# Fitting a minibinder to a DUF4443 protein

The binder covers a surface of helices, short strands and loops on a DUF4443 domain-containing protein from a Nitrososphaerales archaeon. Much of this surface is hydrophobic, with charged residues around it.

Target sequence: MSRLQEFALVKMERGGCRLTESGVSIYRELAKMITQPKPVDAGPLSQGAWNYVILIRESAAKIRSGLEQRDAAVRAGASGATTVIYAAGRFSLPGVDVDVEKTYPSSFWRALRDLLNPKDGDTIIIVGASSAKAAERGALTAALQTLLADIQLSQKT

Starting binder, with 63 residues and three helices: MLSRKEFLKKLLPAAREVFEFLEEIEKKAGESDDDYEKFFSKFGPEERFFLLFAFSVFRFLNQ

A model of the two together, with the target as the first chain:
């Protein structure tokens, strides 16, 4: 692979792929909206051998029951997902439990704060799967569902 | 800060190319973690995240 290839946002070089200058600019905007998916020990919230978390900034208003996020994760190969909202300094399950930490005490919630540093209005999705690849993809897909479900684009493919 | 629509308009030109490229890699690798991880070992963490995100955007919008 000694040939260089360049696309609009990425370029393939000897030794790997790099973001173009335009790609870096778009990546920076992405990072303002979501975190990278990260592996966690989900403890009592575990839904598979592998669990990943992703935080979506300023997204609580986009969450109804969390089922849309779970369905998106499962379509991408995950076993399941749990969606929590961070508000008033605590985690809640939408429409179910205003203080999930009280109902399900665990060191997991402290681990989430340390790992993701949530702010009021943020959403966190915990995705479990039988493989790391499926958990990671499930987390990304659930985050996309959250960010993009209400956007209508005229362009396809 | 870009709006979500402006963000997608900037992302979408590369997302089609990334989708087609990664779909070919997945066909060759199947569900083998070794081949998949070997491919992605060439990328830094940020590039890997961006590529997987772009792939996922394209797949999401083409459902």
């Amino acid at each position: 692979m000694s040939r260089l290839q360049e696309f609009a946002l990425v370029k393939m070089e000897r030794g790997g792929c790099r973001l173009t200058e335009s790609g870096v600019s778009i990546y920076r905007e992405l990072a303002k909206m979501i975190t990278q998916p990260k592996p966690v020990d989900a403890g009592p919230l575990s839904q598979g051998a592998w669990n990943y978390v992703i935080l979506i900034r300023e997204s609580a208003a986009k969450i109804r029951s969390g089922l849309e996020q779970r369905d998106a994760a499962v379509r991408a190969g995950a076993s399941g997902a749990t969606t929590v909202i961070y508000a008033a300094g605590r985690f809640s399950l939408p429409g179910v439990d205003v203080d999930v930490e009280k109902t399900y005490p665990s060191s997991f919630w402290r681990a989430l704060r340390d790992l993701l540093n949530p702010k009021d209005g943020d959403t966190i999705i915990i995705v479990g799967a039988s493989s790391a690849k499926a958990a990671e993809r499930g987390a990304l897909t659930a985050a996309l569902q959250t960010l993009l479900a209400d956007i209508q684009l005229s362009q396809k493919t | 800060m870009l709006s979500r629509k402006e963000f997608l308009k900037k992302l979408l030109p590369a997302a089609r190319e990334v989708f087609e490229f990664l779909e070919e890699i997945e066909k060759k690798a199947g569900e083998s973690d070794d081949d998949y991880e070997k491919f992605f070992s060439k990328f830094g963490p940020e590039e890997r995240f961006f590529l997987l995100f772009a792939f996922s955007v394209f797949r999401f919008l083409n459902q």

All structures and effects described here come from computation rather than experiment. Each variant is built on, and compared with, the best design so far, called the working design.

## 1. Tyrosine 36 to glutamine and phenylalanine 49 to tyrosine

Binder Tyr36, in helix 2, touches target Lys133. Binder Phe49, in helix 3, nestles among target Tyr27, Leu30, Ile34 through Pro37, and Leu140. This pair of mutations likely disfavors complex formation and is dropped.

Gln36 hydrogen-bonds to target Arg137, which loses its salt bridge to binder Glu26. Tyr49 hydrogen-bonds to the backbone of target Thr35 but leaves Ile34 and Leu140. The new bonds may not repay these losses, though either mutation could be responsible.

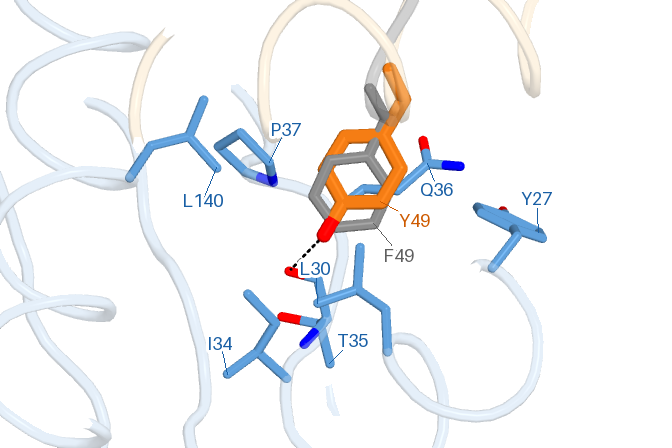
Phenylalanine 49 (gray) to tyrosine (orange), with target residues in blue, including Tyr27, Ile34, Thr35 and Leu140. Here and below, any dashes link polar atoms that lie close in one sampled model; a bond that most other predictions lack is treated as absent in the text.

## 2. Phenylalanine 49 to glutamine and phenylalanine 60 to alanine

Binder Phe49 fills the pocket just described, while Phe60, further along helix 3, meets target Gln145 and Leu148. Introducing both mutations sharply lowers predicted affinity, so neither is kept.

The binder can no longer be placed reliably, leaving its new contacts unknown. Removing both rings plausibly sacrifices too much buried hydrophobic surface.

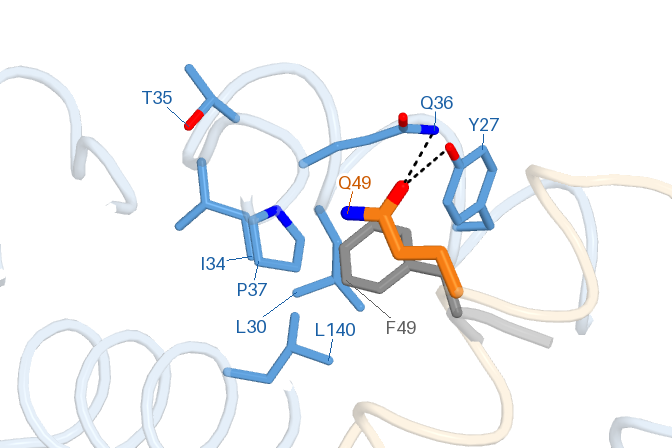
Phenylalanine 49 to glutamine, shown with target Tyr27, Leu30, Ile34 and Leu140.

## 3. Lysine 9 to glutamate

Binder Lys9, in helix 1, has no consistent target partner. The variant shows essentially unchanged predicted binding and is not adopted.

Glu9 also makes no lasting contact, which probably explains why reversing the charge matters little.

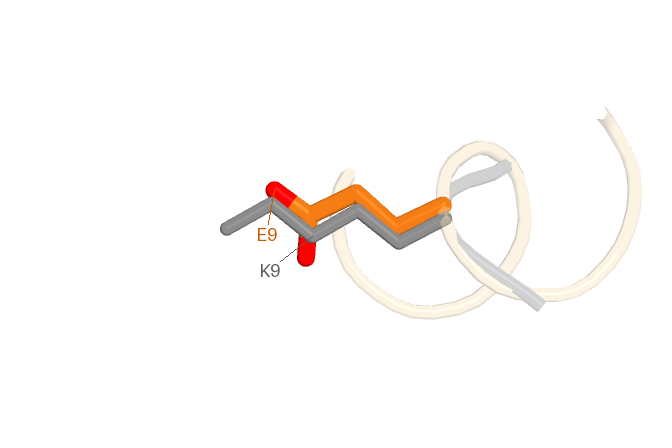
Lysine 9 to glutamate, with no target residue near enough to draw.

## 4. Leucine 8 to arginine and glutamate 46 to lysine

Binder Leu8, in helix 1, lies against target Leu148, Ile151 and Leu153. Binder Glu46, in helix 3, touches target Tyr27. The pair is predicted to weaken binding, and the starting design stays.

Arg8 only grazes target Ile151 and Gln155, while Lys46 meets target Leu19 and Tyr27. Placing a charge at the hydrophobic patch around position 8 is a plausible cause, although it is not tested alone.

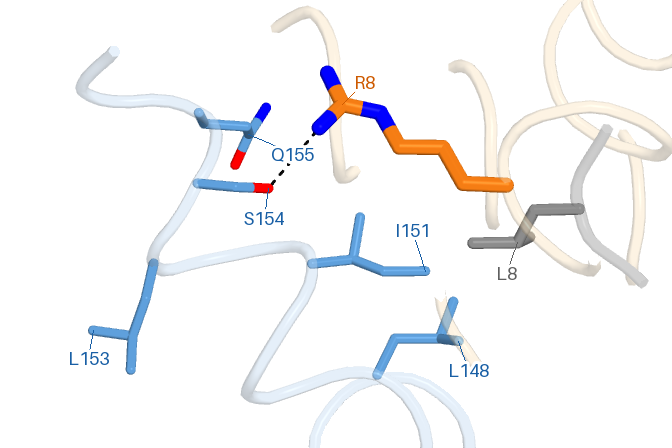
Leucine 8 to arginine near target Leu148, Ile151, Leu153 and Gln155.

## 5. Glutamate 47 to arginine

Binder Glu47, in helix 3, rests against the target strand carrying Arg18 and Leu19. The mutation likely disfavors complex formation and is discarded.

Arg47 keeps those neighbors and hydrogen-bonds to the backbone of target Cys17. However, its positive charge may be repelled by target Arg18. Contacts elsewhere also disappear, including the salt bridge from binder Glu26 to target Arg137.

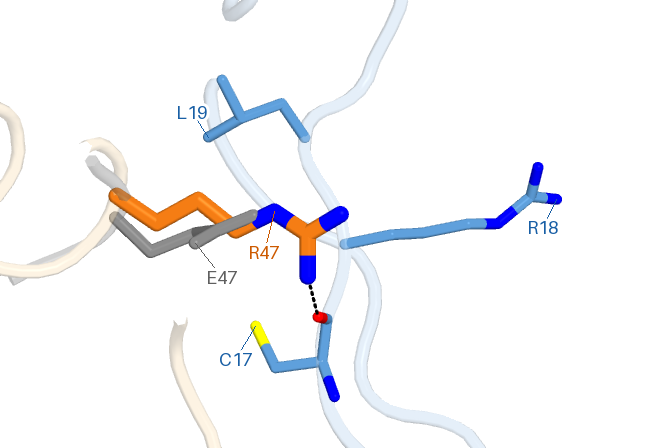
Glutamate 47 to arginine beside target Cys17, Arg18 and Leu19.

## 6. Valine 57 to leucine and leucine 61 to valine

Late in helix 3, binder Val57 touches target Leu144, and binder Leu61 touches target Leu153. Introducing these mutations raises predicted affinity, and both enter the working design.

Leu57 stays on target Leu144, while Val61 only brushes target Leu148. Elsewhere, binder Val18 and Leu51 reach target Leu4, and binder Glu47 hydrogen-bonds to the backbone of target Leu19. Redistributing bulk may let the whole binder settle differently.

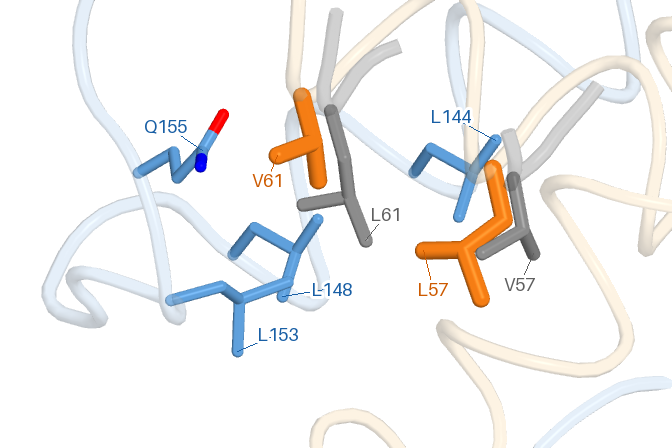
Valine 57 to leucine and leucine 61 to valine near target Leu144, Leu148 and Leu153.

## 7. Phenylalanine 55 to isoleucine

Binder Phe55, in helix 3, lies against target Arg137. The isoleucine variant shows poorer predicted binding, so phenylalanine stays.

Ile55 finds no consistent partner, and binder Val18 and Leu51 lose target Leu4. A broad ring can lie along an arginine side chain, which the shorter isoleucine apparently cannot reach.

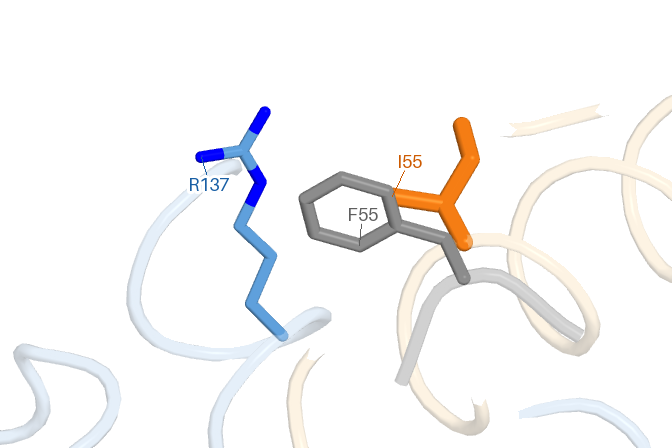
Phenylalanine 55 to isoleucine near target Arg137.

## 8. Leucine 8 to phenylalanine and glutamate 46 to valine

Binder Leu8 now touches target Leu148, and binder Glu46 touches target Tyr27. Together the mutations improve predicted binding, and both are carried forward.

Phe8 spans target Met33, Leu148 and Leu153, while Val46 remains against target Tyr27. Binder Lys5 gains a hydrogen bond to the backbone of target Gln152. The ring probably fills its hydrophobic patch more fully, but valine may also contribute by offering the tyrosine a nonpolar neighbor.

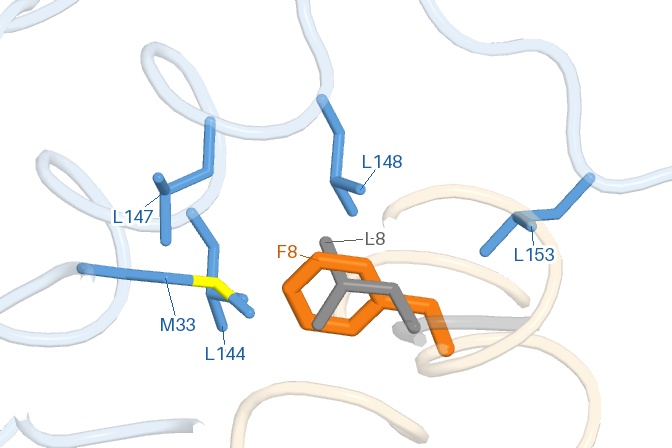
Leucine 8 to phenylalanine among target Met33, Leu148 and Leu153.

## 9. Leucine 11 to tyrosine and lysine 42 to glutamate

Binder Leu11, in helix 1, contacts target Ile26. Binder Lys42, in helix 2, skims target Gly15 through Cys17. The pair likely disfavors complex formation and is set aside.

Tyr11 adds contact with target Leu9, and Glu42 remains peripheral. Binder Lys5 loses its hydrogen bond, and binder Arg4 leaves target Ile151. The bulkier tyrosine may displace helix 1, though the charge reversal could also matter.

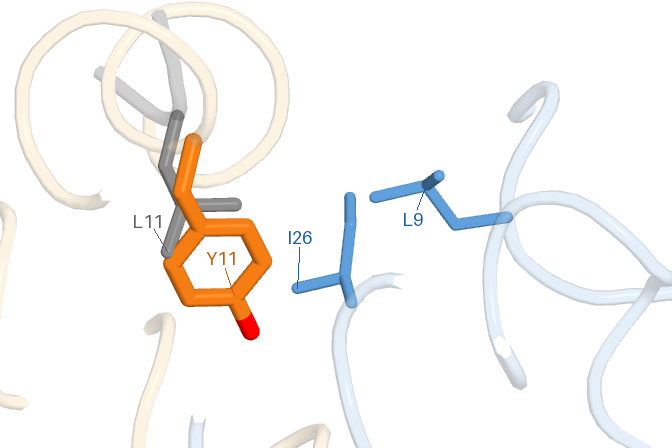
Leucine 11 to tyrosine beside target Leu9 and Ile26.

## 10. Lysine 9 to glutamate

In the current working design, binder Lys9 lightly contacts target Leu153. Introducing glutamate keeps predicted affinity about level, and lysine is retained.

Glu9 rests against target Leu153 and hydrogen-bonds to the backbone of Ser154. At the interface edge, such a bond may merely replace one with water.

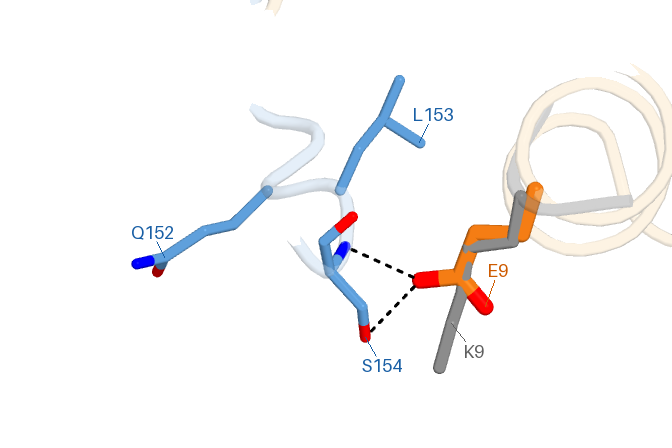
Lysine 9 to glutamate near target Gln152, Leu153 and Ser154.

## 11. Phenylalanine 8 to methionine and valine 18 to tyrosine

In helix 1, binder Phe8 contacts target Met33, Leu148 and Leu153, and binder Val18 contacts target Leu4. The variant shows much poorer predicted binding and is rejected.

Met8 loses target Met33, and binder Lys5 loses its hydrogen bond. Tyr18 meets target Phe7, Leu9 and Val10, hydrogen-bonding to the Leu9 backbone. These contacts do not readily explain so large a drop, though looser packing at position 8 or crowding at 18 could contribute.

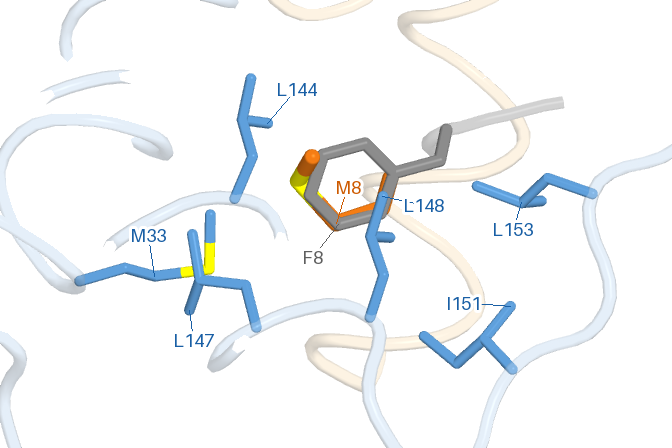
Phenylalanine 8 to methionine near target Met33, Leu148 and Leu153.

## 12. Phenylalanine 50 to leucine

Binder Phe50, in helix 3, sits among target Leu9, Leu19 and Ile26. The mutation is predicted to improve binding and joins the working design.

Leu50 touches target Leu9 and Gly23. In helix 1, binder Val18 gains target Phe7, and binder Phe21 gains target Leu4 and Phe7. A smaller hydrophobic side chain here may let that helix approach more closely.

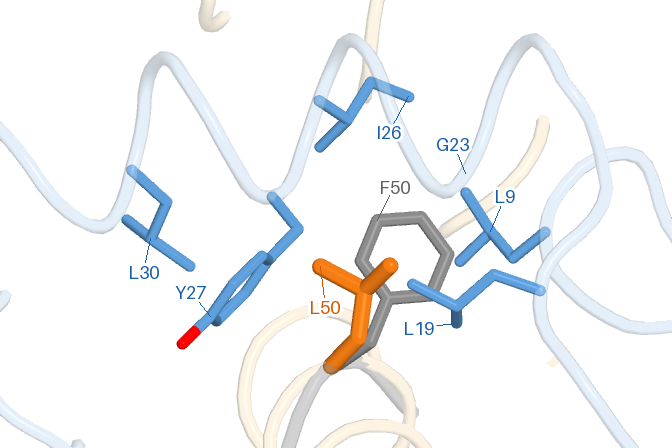
Phenylalanine 50 to leucine among target Leu9, Leu19, Gly23 and Ile26.

## 13. Phenylalanine 21 to alanine and arginine 59 to aspartate

Binder Phe21 covers target Leu4 and Phe7, while binder Arg59, in helix 3, lies near the similarly charged target Arg137. The pair likely leaves complex formation about the same and is not kept.

Ala21 falls out of contact, but Asp59 forms a salt bridge with target Arg137, which also hydrogen-bonds to binder Ser56. Better charge pairing may offset lost packing, or both changes may matter little.

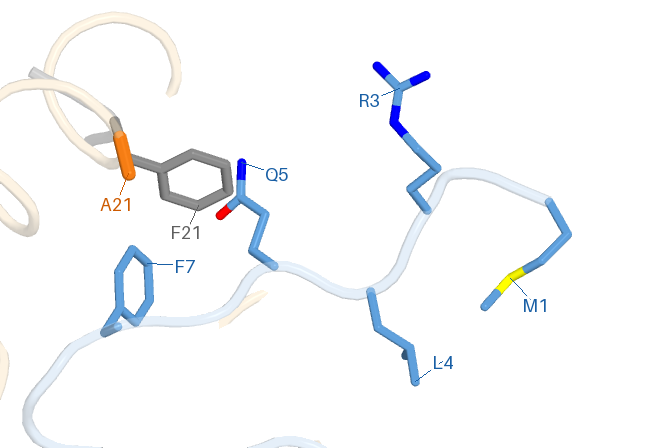
Phenylalanine 21 to alanine near target Leu4 and Phe7.

## 14. Phenylalanine 43 to tyrosine and glutamate 47 to valine

Binder Phe43, in a loop, touches target Cys17, and binder Glu47 touches target Val10, Arg18 and Leu19. Introducing both mutations roughly preserves predicted affinity, and the working design stands.

Tyr43 keeps its partner, while Val47 contacts target Cys17 and Leu19. A negative charge at position 47 therefore seems dispensable.

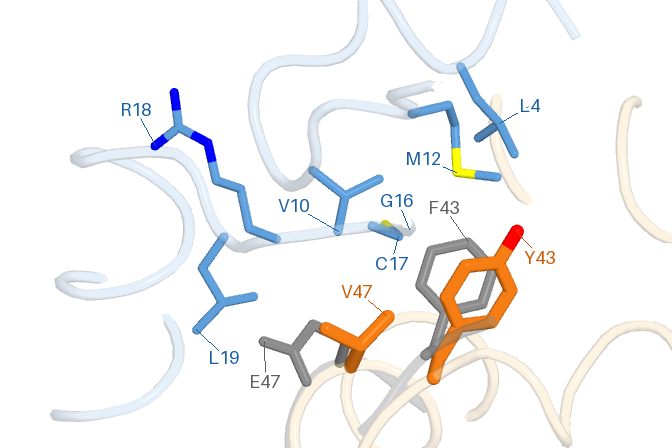
Glutamate 47 to valine and phenylalanine 43 to tyrosine near target Cys17, Arg18 and Leu19.

## 15. Glutamate 47 to tyrosine and leucine 50 to proline

Binder Glu47 meets target Val10, Arg18 and Leu19. One turn along, binder Leu50 meets target Leu9 and Gly23. The mutations greatly weaken predicted binding and are dropped.

Tyr47 retains only target Leu19, and Pro50 shifts to target Leu19 and Tyr27. Proline cannot donate a helical backbone hydrogen bond and may distort helix 3, although tyrosine could share the blame.

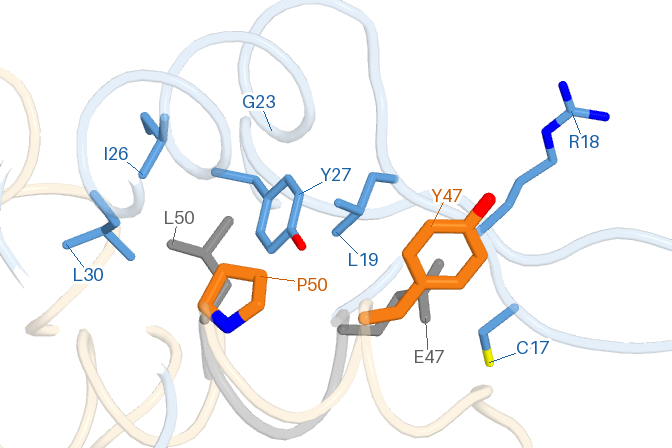
Leucine 50 to proline and glutamate 47 to tyrosine near target Leu19, Gly23 and Tyr27.

## 16. Lysine 9 to glutamate

Binder Lys9 still only grazes target Leu153. The mutation has no clear effect on predicted binding and is left out.

Glu9 lies against target Leu153 and hydrogen-bonds to both the backbone and side chain of Ser154. Competition from water may again cancel any gain.

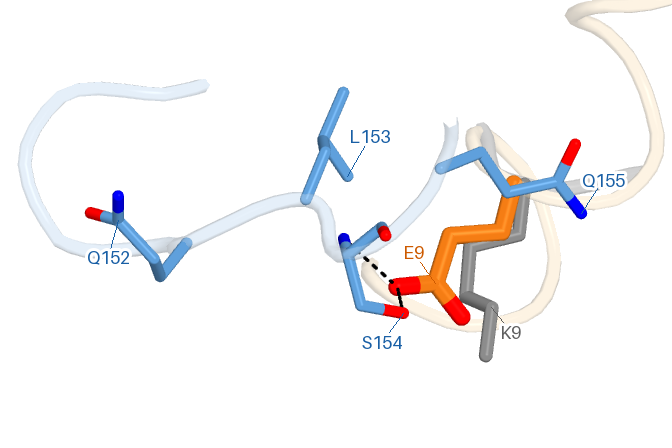
Lysine 9 to glutamate beside target Gln152 through Gln155.

## What the predictions favor

The best design is variant 12, which carries Phe8, Val46, Leu50, Leu57 and Val61. Its interface is modelled with confidence, and its predicted binding is far better than that of the start.

Final sequence: MLSRKEFFKKLLPAAREVFEFLEEIEKKAGESDDDYEKFFSKFGPVERFLLLFAFSLFRFVNQ

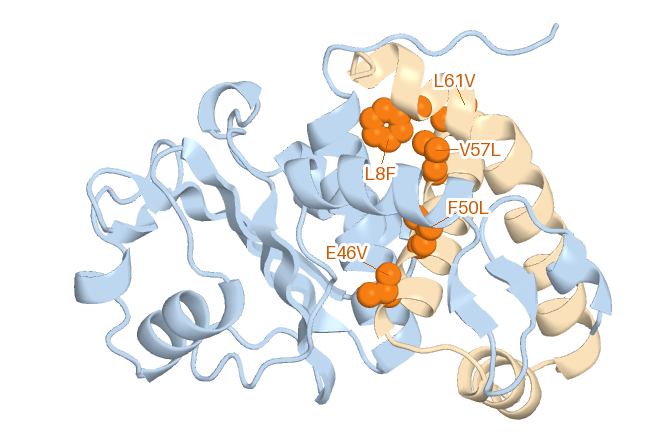
The final complex, with the target pale blue, the binder pale orange and the mutated side chains as orange spheres.

The predictions favor a hydrophobic face on helix 3, supported by helix 1. Binder Phe49 and Phe53 cover target Leu30 and Ile34, binder Leu57 and Phe60 cover target Leu144, and binder Phe8 reaches target Leu148 and Leu153. Size must suit each site: single mutations favor leucine over phenylalanine at binder position 50, but phenylalanine over isoleucine at 55. Binder Phe8 with Val46, and Leu57 with Val61, are supported only as pairs.

Around this core, binder Glu26 forms modelled salt bridges with target Lys133 and Arg137, as binder Arg48 does with target Glu136. Binder position 9 accepts either charge, and position 47 accepts glutamate or, alongside Tyr43, valine.

The predictions disfavor arginine at binder position 47. Paired mutations also caution against charge at 8, polar groups at 49, alanine at 60, tyrosine at 11 or 18, and proline within helix 3. On this target, they reward well-fitted hydrophobic side chains more reliably than added hydrogen bonds.